Designing a minibinder against a Mesorhizobium DUF6894 domain

How can a small protein grip a surface that mixes exposed backbone, greasy side chains and charges? This site on a DUF6894 domain-containing protein from an unclassified Mesorhizobium sets a strand beside a helix, and every polar group a binder buries there needs a partner to replace water.

Target sequence: MNRYFFDVYNSDGQVLDDDGQFFESRDRARAEALRILHDIARDEMPDRDLVKLTVKVRSDGGAQMFEASLILTSGWSA

Starting binder, 88 residues: SSLRLSFKFEGGNLYVLGKSDNGKYASLEIALKFDDDYKLSEEIFDILEEIVKDFKFNGSNPSNAKEFTRSEIIGLTPEELKELFEKQ

Modelled complex:
């Protein structure tokens, strides 16, 4: 079990994770980062034509070990 | 699983792509920045597949994208991915 921190970035700003969460492996933390992206994108998409999100995963030592970004677009451009 | 996801590999990042043309121009791009020894796992593939399905992406992707099943891409390191995409 190690602690990982999930910093979230969108077009409006950032939320840095001061608490962290414990996971059994680095891959479990990567999976959580993708679940966070998915949840936020689902919440933002109804209100926006463009959703840009990034989650950066930091280990307990402070080093970034994973980064995932999501860009989701929709619109009436045709 | 027999589902194919569309990928590209550029600048050390793996991208998962989706596009829909059901009356709107909608696209999805998920970029994964690997650390040194990361291998794409079953759990990560399952989540990527869930995201693609949830937003109902099923359209054609850019010409530089390649489609892979689970068994074709899971377990590959960034170096193996780089080689896979350079050969095609």

The structures and binding outcomes here are all predictions, with no experiment behind them. Every edit is in the binder, and each variant is built on and compared with the reference, the best design so far. Initially, the binder's third strand pairs with the target strand, and its first helix lies against the target helix.

1. Problem: What does Ile44→Tyr do in the binder helix? Solution: It is expected to reduce affinity sharply. Tyrosine touches target Arg30, Ala31 and Leu34, as isoleucine does, but binder Ser27 loses a hydrogen bond to target Thr73. The ring may be too bulky between the helices.

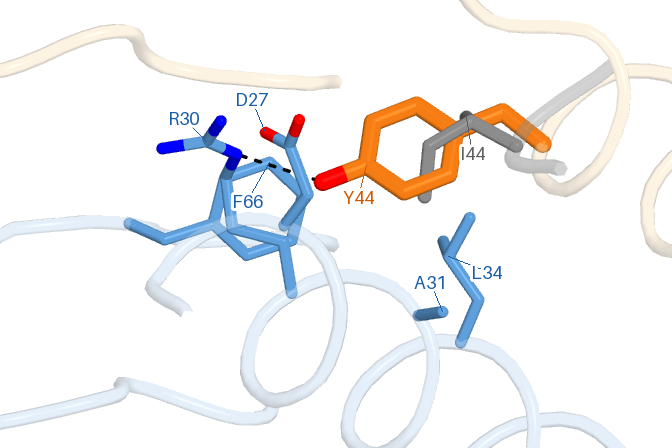
Ile44→Tyr near target Arg30, Ala31 and Leu34, with the old side chain gray, the new one orange and target residues blue. Only one of the repeated predictions is pictured each time, with dashes for its possible hydrogen bonds; only those that persist from model to model count as bonds in the text.

2. Problem: How does Lys24→Arg/Asp35→Glu/Glu50→Tyr fare? Solution: Predicted affinity is essentially unchanged, so the reference stays. In the loops, Arg24 still meets target Trp76, and Glu35 keeps the salt bridges to target Arg26 and Arg30 while reaching Met65. Helix residue Tyr50 still touches target His38. Binder Glu43 loses its bridge to target Arg35, so gains and losses may cancel.

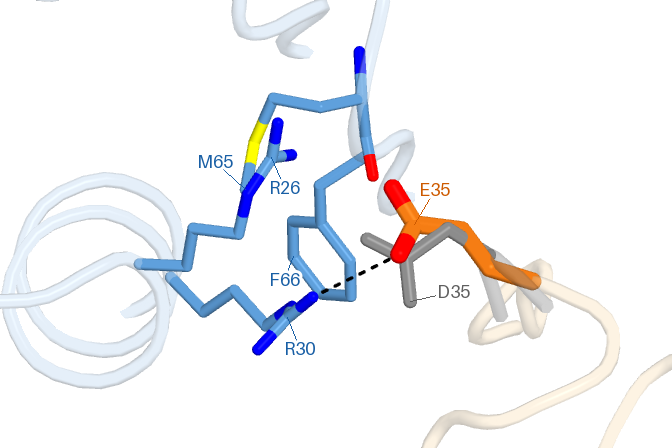
Asp35→Glu with target Arg26, Arg30, Met65 and Phe66.

3. Problem: Does Asp54→Glu, in the helix, matter? Solution: No real shift in affinity is expected, and the edit is dropped. Both acids hydrogen-bond to target His38 and form a salt bridge with Arg42. Glutamate's extra packing against Arg42 apparently adds little.

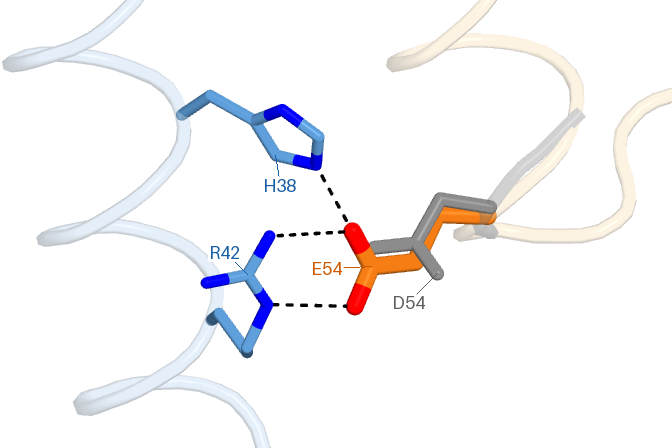
Asp54→Glu with target His38 and Arg42.

4. Problem: What follows from Ala26→Ser in the pairing strand? Solution: The edit is expected to enhance affinity and enters the reference. Alanine only grazes the target, whereas serine hydrogen-bonds to the backbone of target Thr73 and Ser74 and adds a backbone pairing with Thr73. Binder Lys24 now pairs with target Gly75, and binder Tyr25 rests on target Met45 and Leu72, though Ser27 loses one bond. The hydroxyl probably helps fasten this end of the strand.

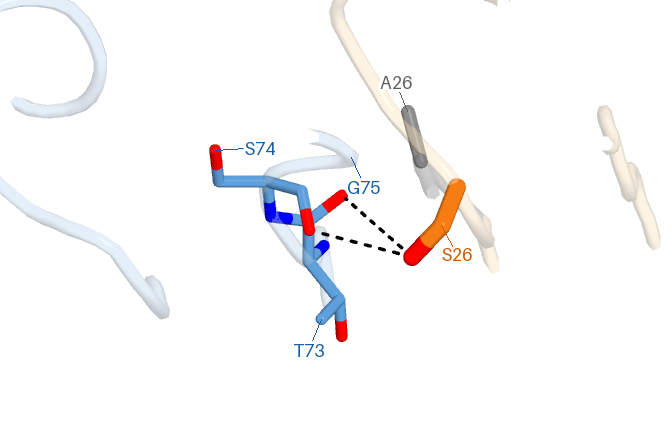
Ala26→Ser with target Thr73, Ser74 and Gly75.

5. Problem: What about Leu48→Lys in the helix? Solution: A large drop in affinity is expected. Leucine lies against target Leu34, while the lysine variant cannot be placed reliably on the target. Burying a charge in this greasy spot is the likely cost.

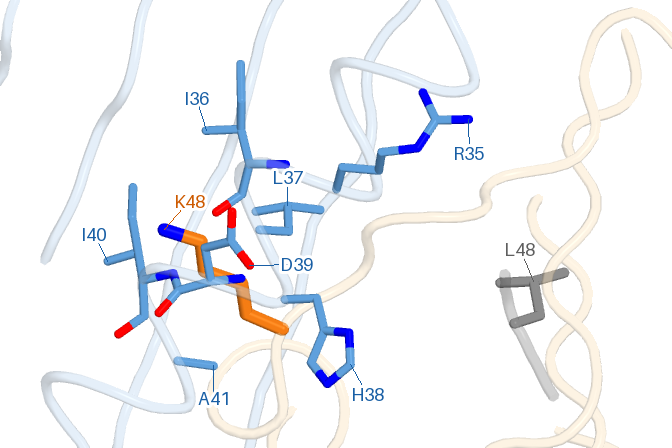
Leu48→Lys, overlaid on the earlier design's pose, with target Arg35, Leu37 and His38.

6. Problem: How does the strand take Leu32→Phe? Solution: Affinity is expected to fall. The ring keeps contact with target Phe66 but trades Leu34 for Ala68, and neighboring binder Lys33 loses its backbone pairing with target Glu67. The extra bulk may pry the strands apart.

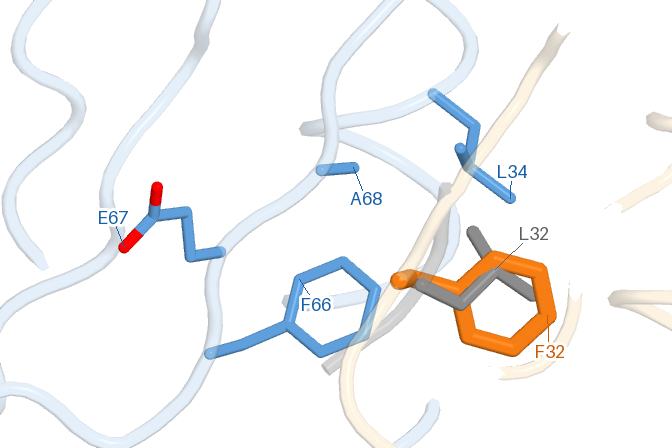
Leu32→Phe with target Leu34, Phe66, Glu67 and Ala68.

7. Problem: What is the effect of Leu28→Ala, in the same strand? Solution: It is expected to reduce affinity. Leucine covers target Leu70 and Leu72, whereas alanine only brushes Ile71 and Leu72, presumably leaving a hydrophobic gap.

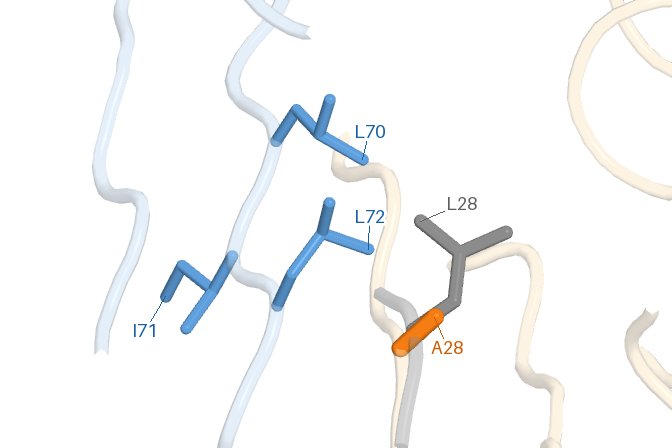
Leu28→Ala with target Leu70, Ile71 and Leu72.

8. Problem: Where does Lys24→Phe, in the loop before that strand, lead? Solution: Lower affinity is predicted. Phenylalanine lies against target Ser74, Gly75 and Trp76, but the backbone bond to Gly75 passes from binder position 24 to Tyr25. Tyr25 leaves target Met45 and Leu72, and binder Ser26 loses its pairing with target Thr73. The ring seems to displace the loop.

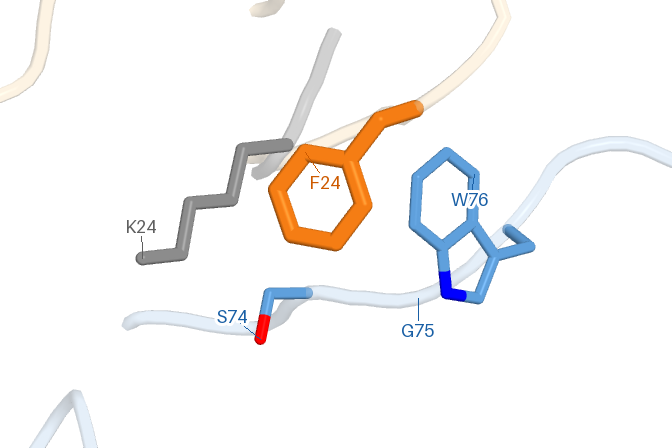
Lys24→Phe with target Ser74, Gly75 and Trp76.

9. Problem: How does Leu28→Ile compare? Solution: This swap is expected to reduce affinity. Isoleucine keeps target Leu72 but, like alanine, misses Leu70, and binder Lys24 loses its bond to target Gly75. Leucine's shape, branching farther from the backbone, appears to matter.

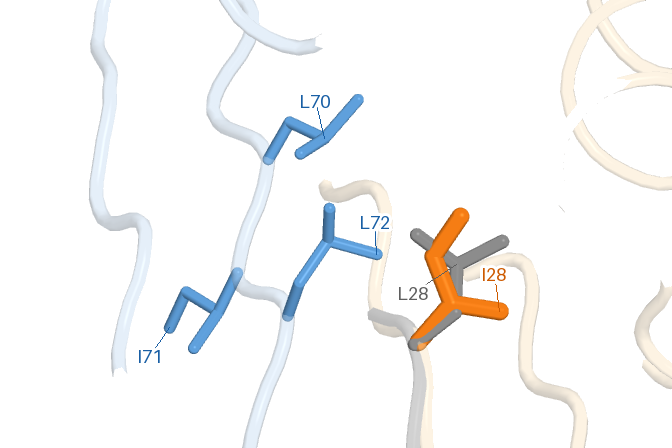
Leu28→Ile with target Leu70, Ile71 and Leu72.

10. Problem: What happens with Ile30→Asp, midway along the strand? Solution: Predicted affinity falls steeply. Isoleucine sits against target Leu70, and with aspartate no dependable binding pose emerges. A leucine offers nothing to compensate a carboxylate stripped of water, which probably explains the loss.

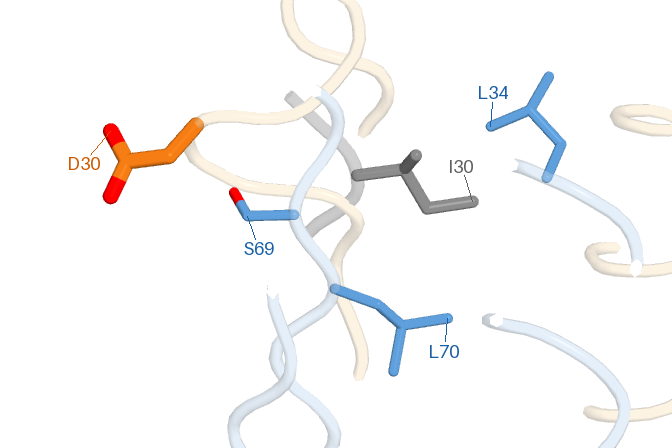
Ile30→Asp, overlaid on the earlier design's pose, with target Leu34, Ser69 and Leu70.

11. Problem: What does Ile51→Gln bring to the helix? Solution: A reduction in affinity is expected. Glutamine retains the contact with target His38 and adds a hydrogen bond to the backbone of Leu34, while binder Ile47 loses touch with target Arg35. The new bond may not repay burying an amide.

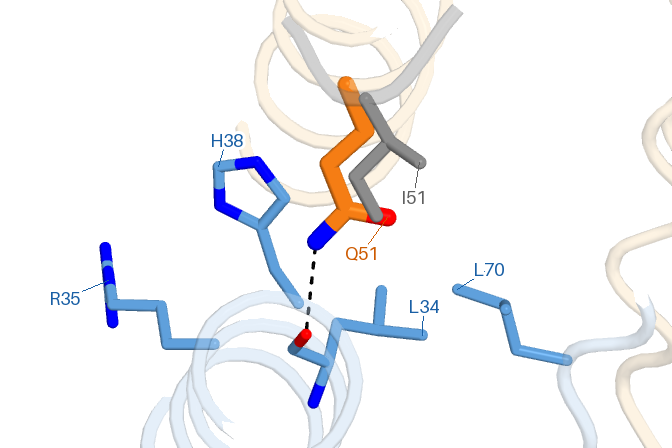
Ile51→Gln with target Leu34, Arg35, His38 and Leu70.

12. Problem: What comes of the charge reversal Glu29→Lys in the strand? Solution: It is expected to reduce affinity. Both residues pair with target Ile71 through the backbone, although binder Lys24 loses its bond to target Gly75. The local contacts do not explain the drop.

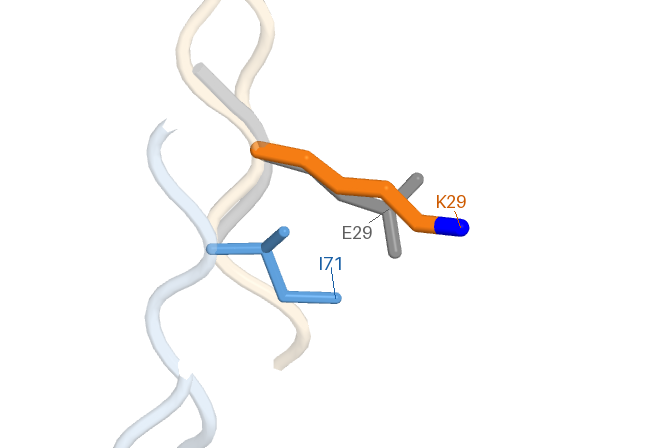
Glu29→Lys with target Ile71.

13. Problem: How does the strand respond to Ser27→Arg/Glu29→Arg/Leu32→Tyr? Solution: Affinity is expected to suffer heavily. Arg27 loses serine's bonds to target Thr73, Arg29 loses the pairing with target Ile71, and Tyr32 has no stable contact where leucine meets target Leu34 and Phe66. The strands appear to separate, but no single edit can be blamed.

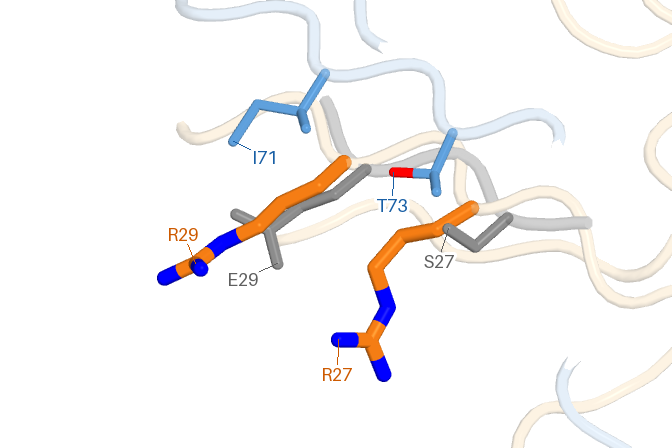
Ser27→Arg and Glu29→Arg with target Ile71 and Thr73.

14. Problem: What does Tyr38→Phe change in the loop after the strand? Solution: Enhanced affinity is expected, and this variant becomes the reference. Either ring lies against target Arg30, so shedding the hydroxyl may make burial cheaper. Farther off, binder Tyr25 gains contacts with target Arg48, Val51 and Thr73, while binder Ser27 loses a bond to Thr73. These distant shifts offer no clear explanation.

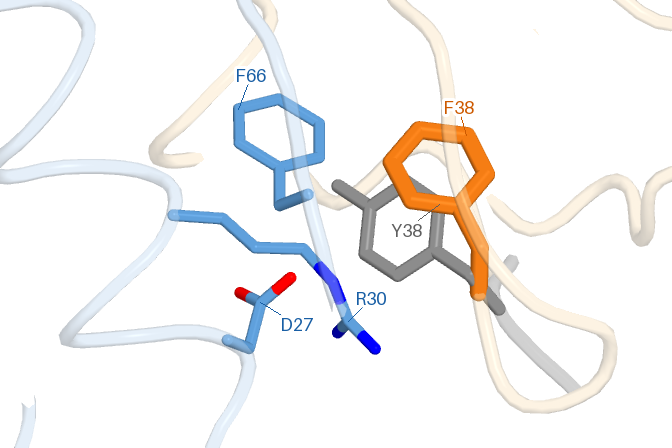
Tyr38→Phe with target Asp27, Arg30 and Phe66.

15. Problem: What results from Leu32→Phe/Ile44→Thr/Phe57→Pro? Solution: The combination is expected to reduce affinity greatly. Phe32 touches target Leu34, Phe66 and Ala68. Thr44 keeps target Leu34 but gives up Arg30 and Ala31, and loop residue Pro57 loses target Leu72. Leu32→Phe is unfavorable alone in an earlier reference and may contribute, but each edit's share is unknown.

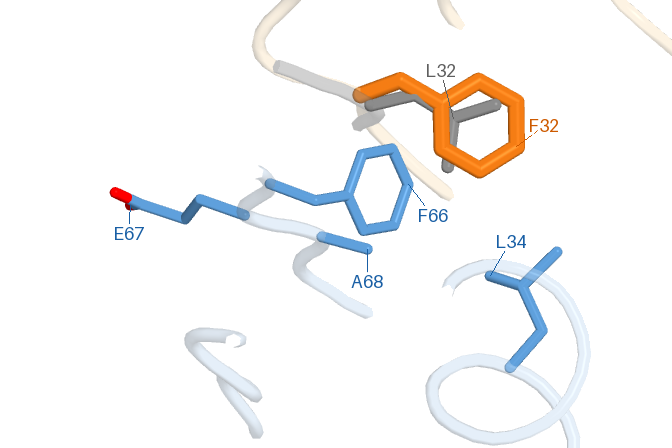
Leu32→Phe with target Leu34, Phe66, Glu67 and Ala68.

16. Problem: Does Ser71→Glu, in a later loop, make a difference? Solution: Expected affinity holds about level, and the reference stands. Neither side chain makes lasting contact with the target, which fits the outcome, although binder Ser27 regains its bond to target Thr73.

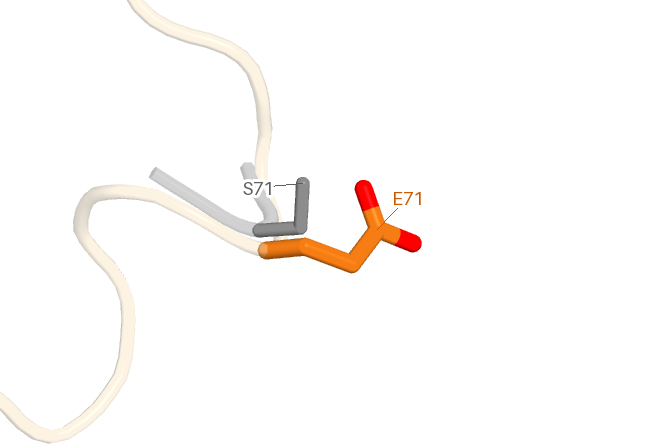
Ser71→Glu, with no target residue near enough to draw.

17. Problem: How does Leu3→Ser/Ile44→Ala/Phe57→Leu perform? Solution: It is expected to enhance affinity, and all three edits are kept. Position 3 has no stable target contact either way. Ala44 and Leu57 only skim target Leu34 and Leu72, respectively, where their predecessors make fuller contact. Binder Ser41 now packs against target Asp27, and binder Ser27 bonds again to target Thr73. Smaller side chains might let the binder settle, but the contacts leave the gain unexplained and no edit is isolated.

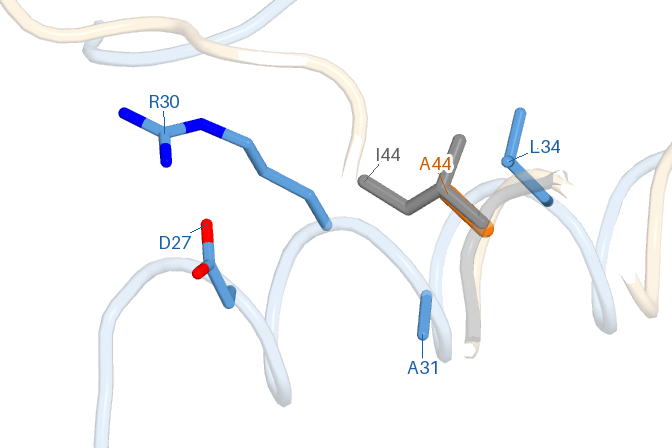
Ile44→Ala with target Asp27, Arg30, Ala31 and Leu34.

The best design overall carries Leu3→Ser/Ala26→Ser/Tyr38→Phe/Ile44→Ala/Phe57→Leu. Its interface is confidently modelled, and its predicted affinity is far above that of the start.

Final binder: SSSRLSFKFEGGNLYVLGKSDNGKYSSLEIALKFDDDFKLSEEAFDILEEIVKDFKLNGSNPSNAKEFTRSEIIGLTPEELKELFEKQ

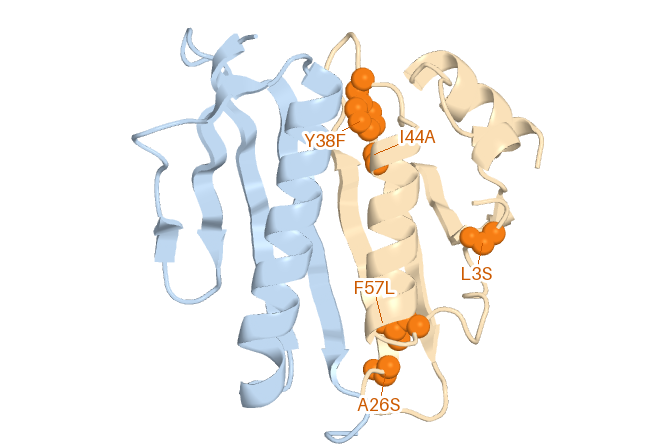
The final complex, with the target pale blue, the binder pale orange and side chains differing from the start as orange spheres.

What does this target want? The predictions favor a binder strand paired along target Glu67 to Thr73, with Ser26 and Ser27 supplying hydrogen bonds at one end. They favor aliphatic side chains on the hydrophobic patch: binder Leu28 and Ile30 on target Leu70, Leu32 on target Phe66, Leu48 on target Leu34, and Ile51 by target His38. Binder position 38 prefers phenylalanine to tyrosine against target Arg30. Around the rim, binder acids at 35, 37, 43 and 54 meet target arginines, though their removal is untested.

The predictions argue against charges at binder positions 30 and 48, glutamine at 51, lysine at 29, alanine or isoleucine at 28, and the aromatic rings tried at 24, 32 and 44. Alanine at 44 and leucine at 57 are supported only as part of a combined change.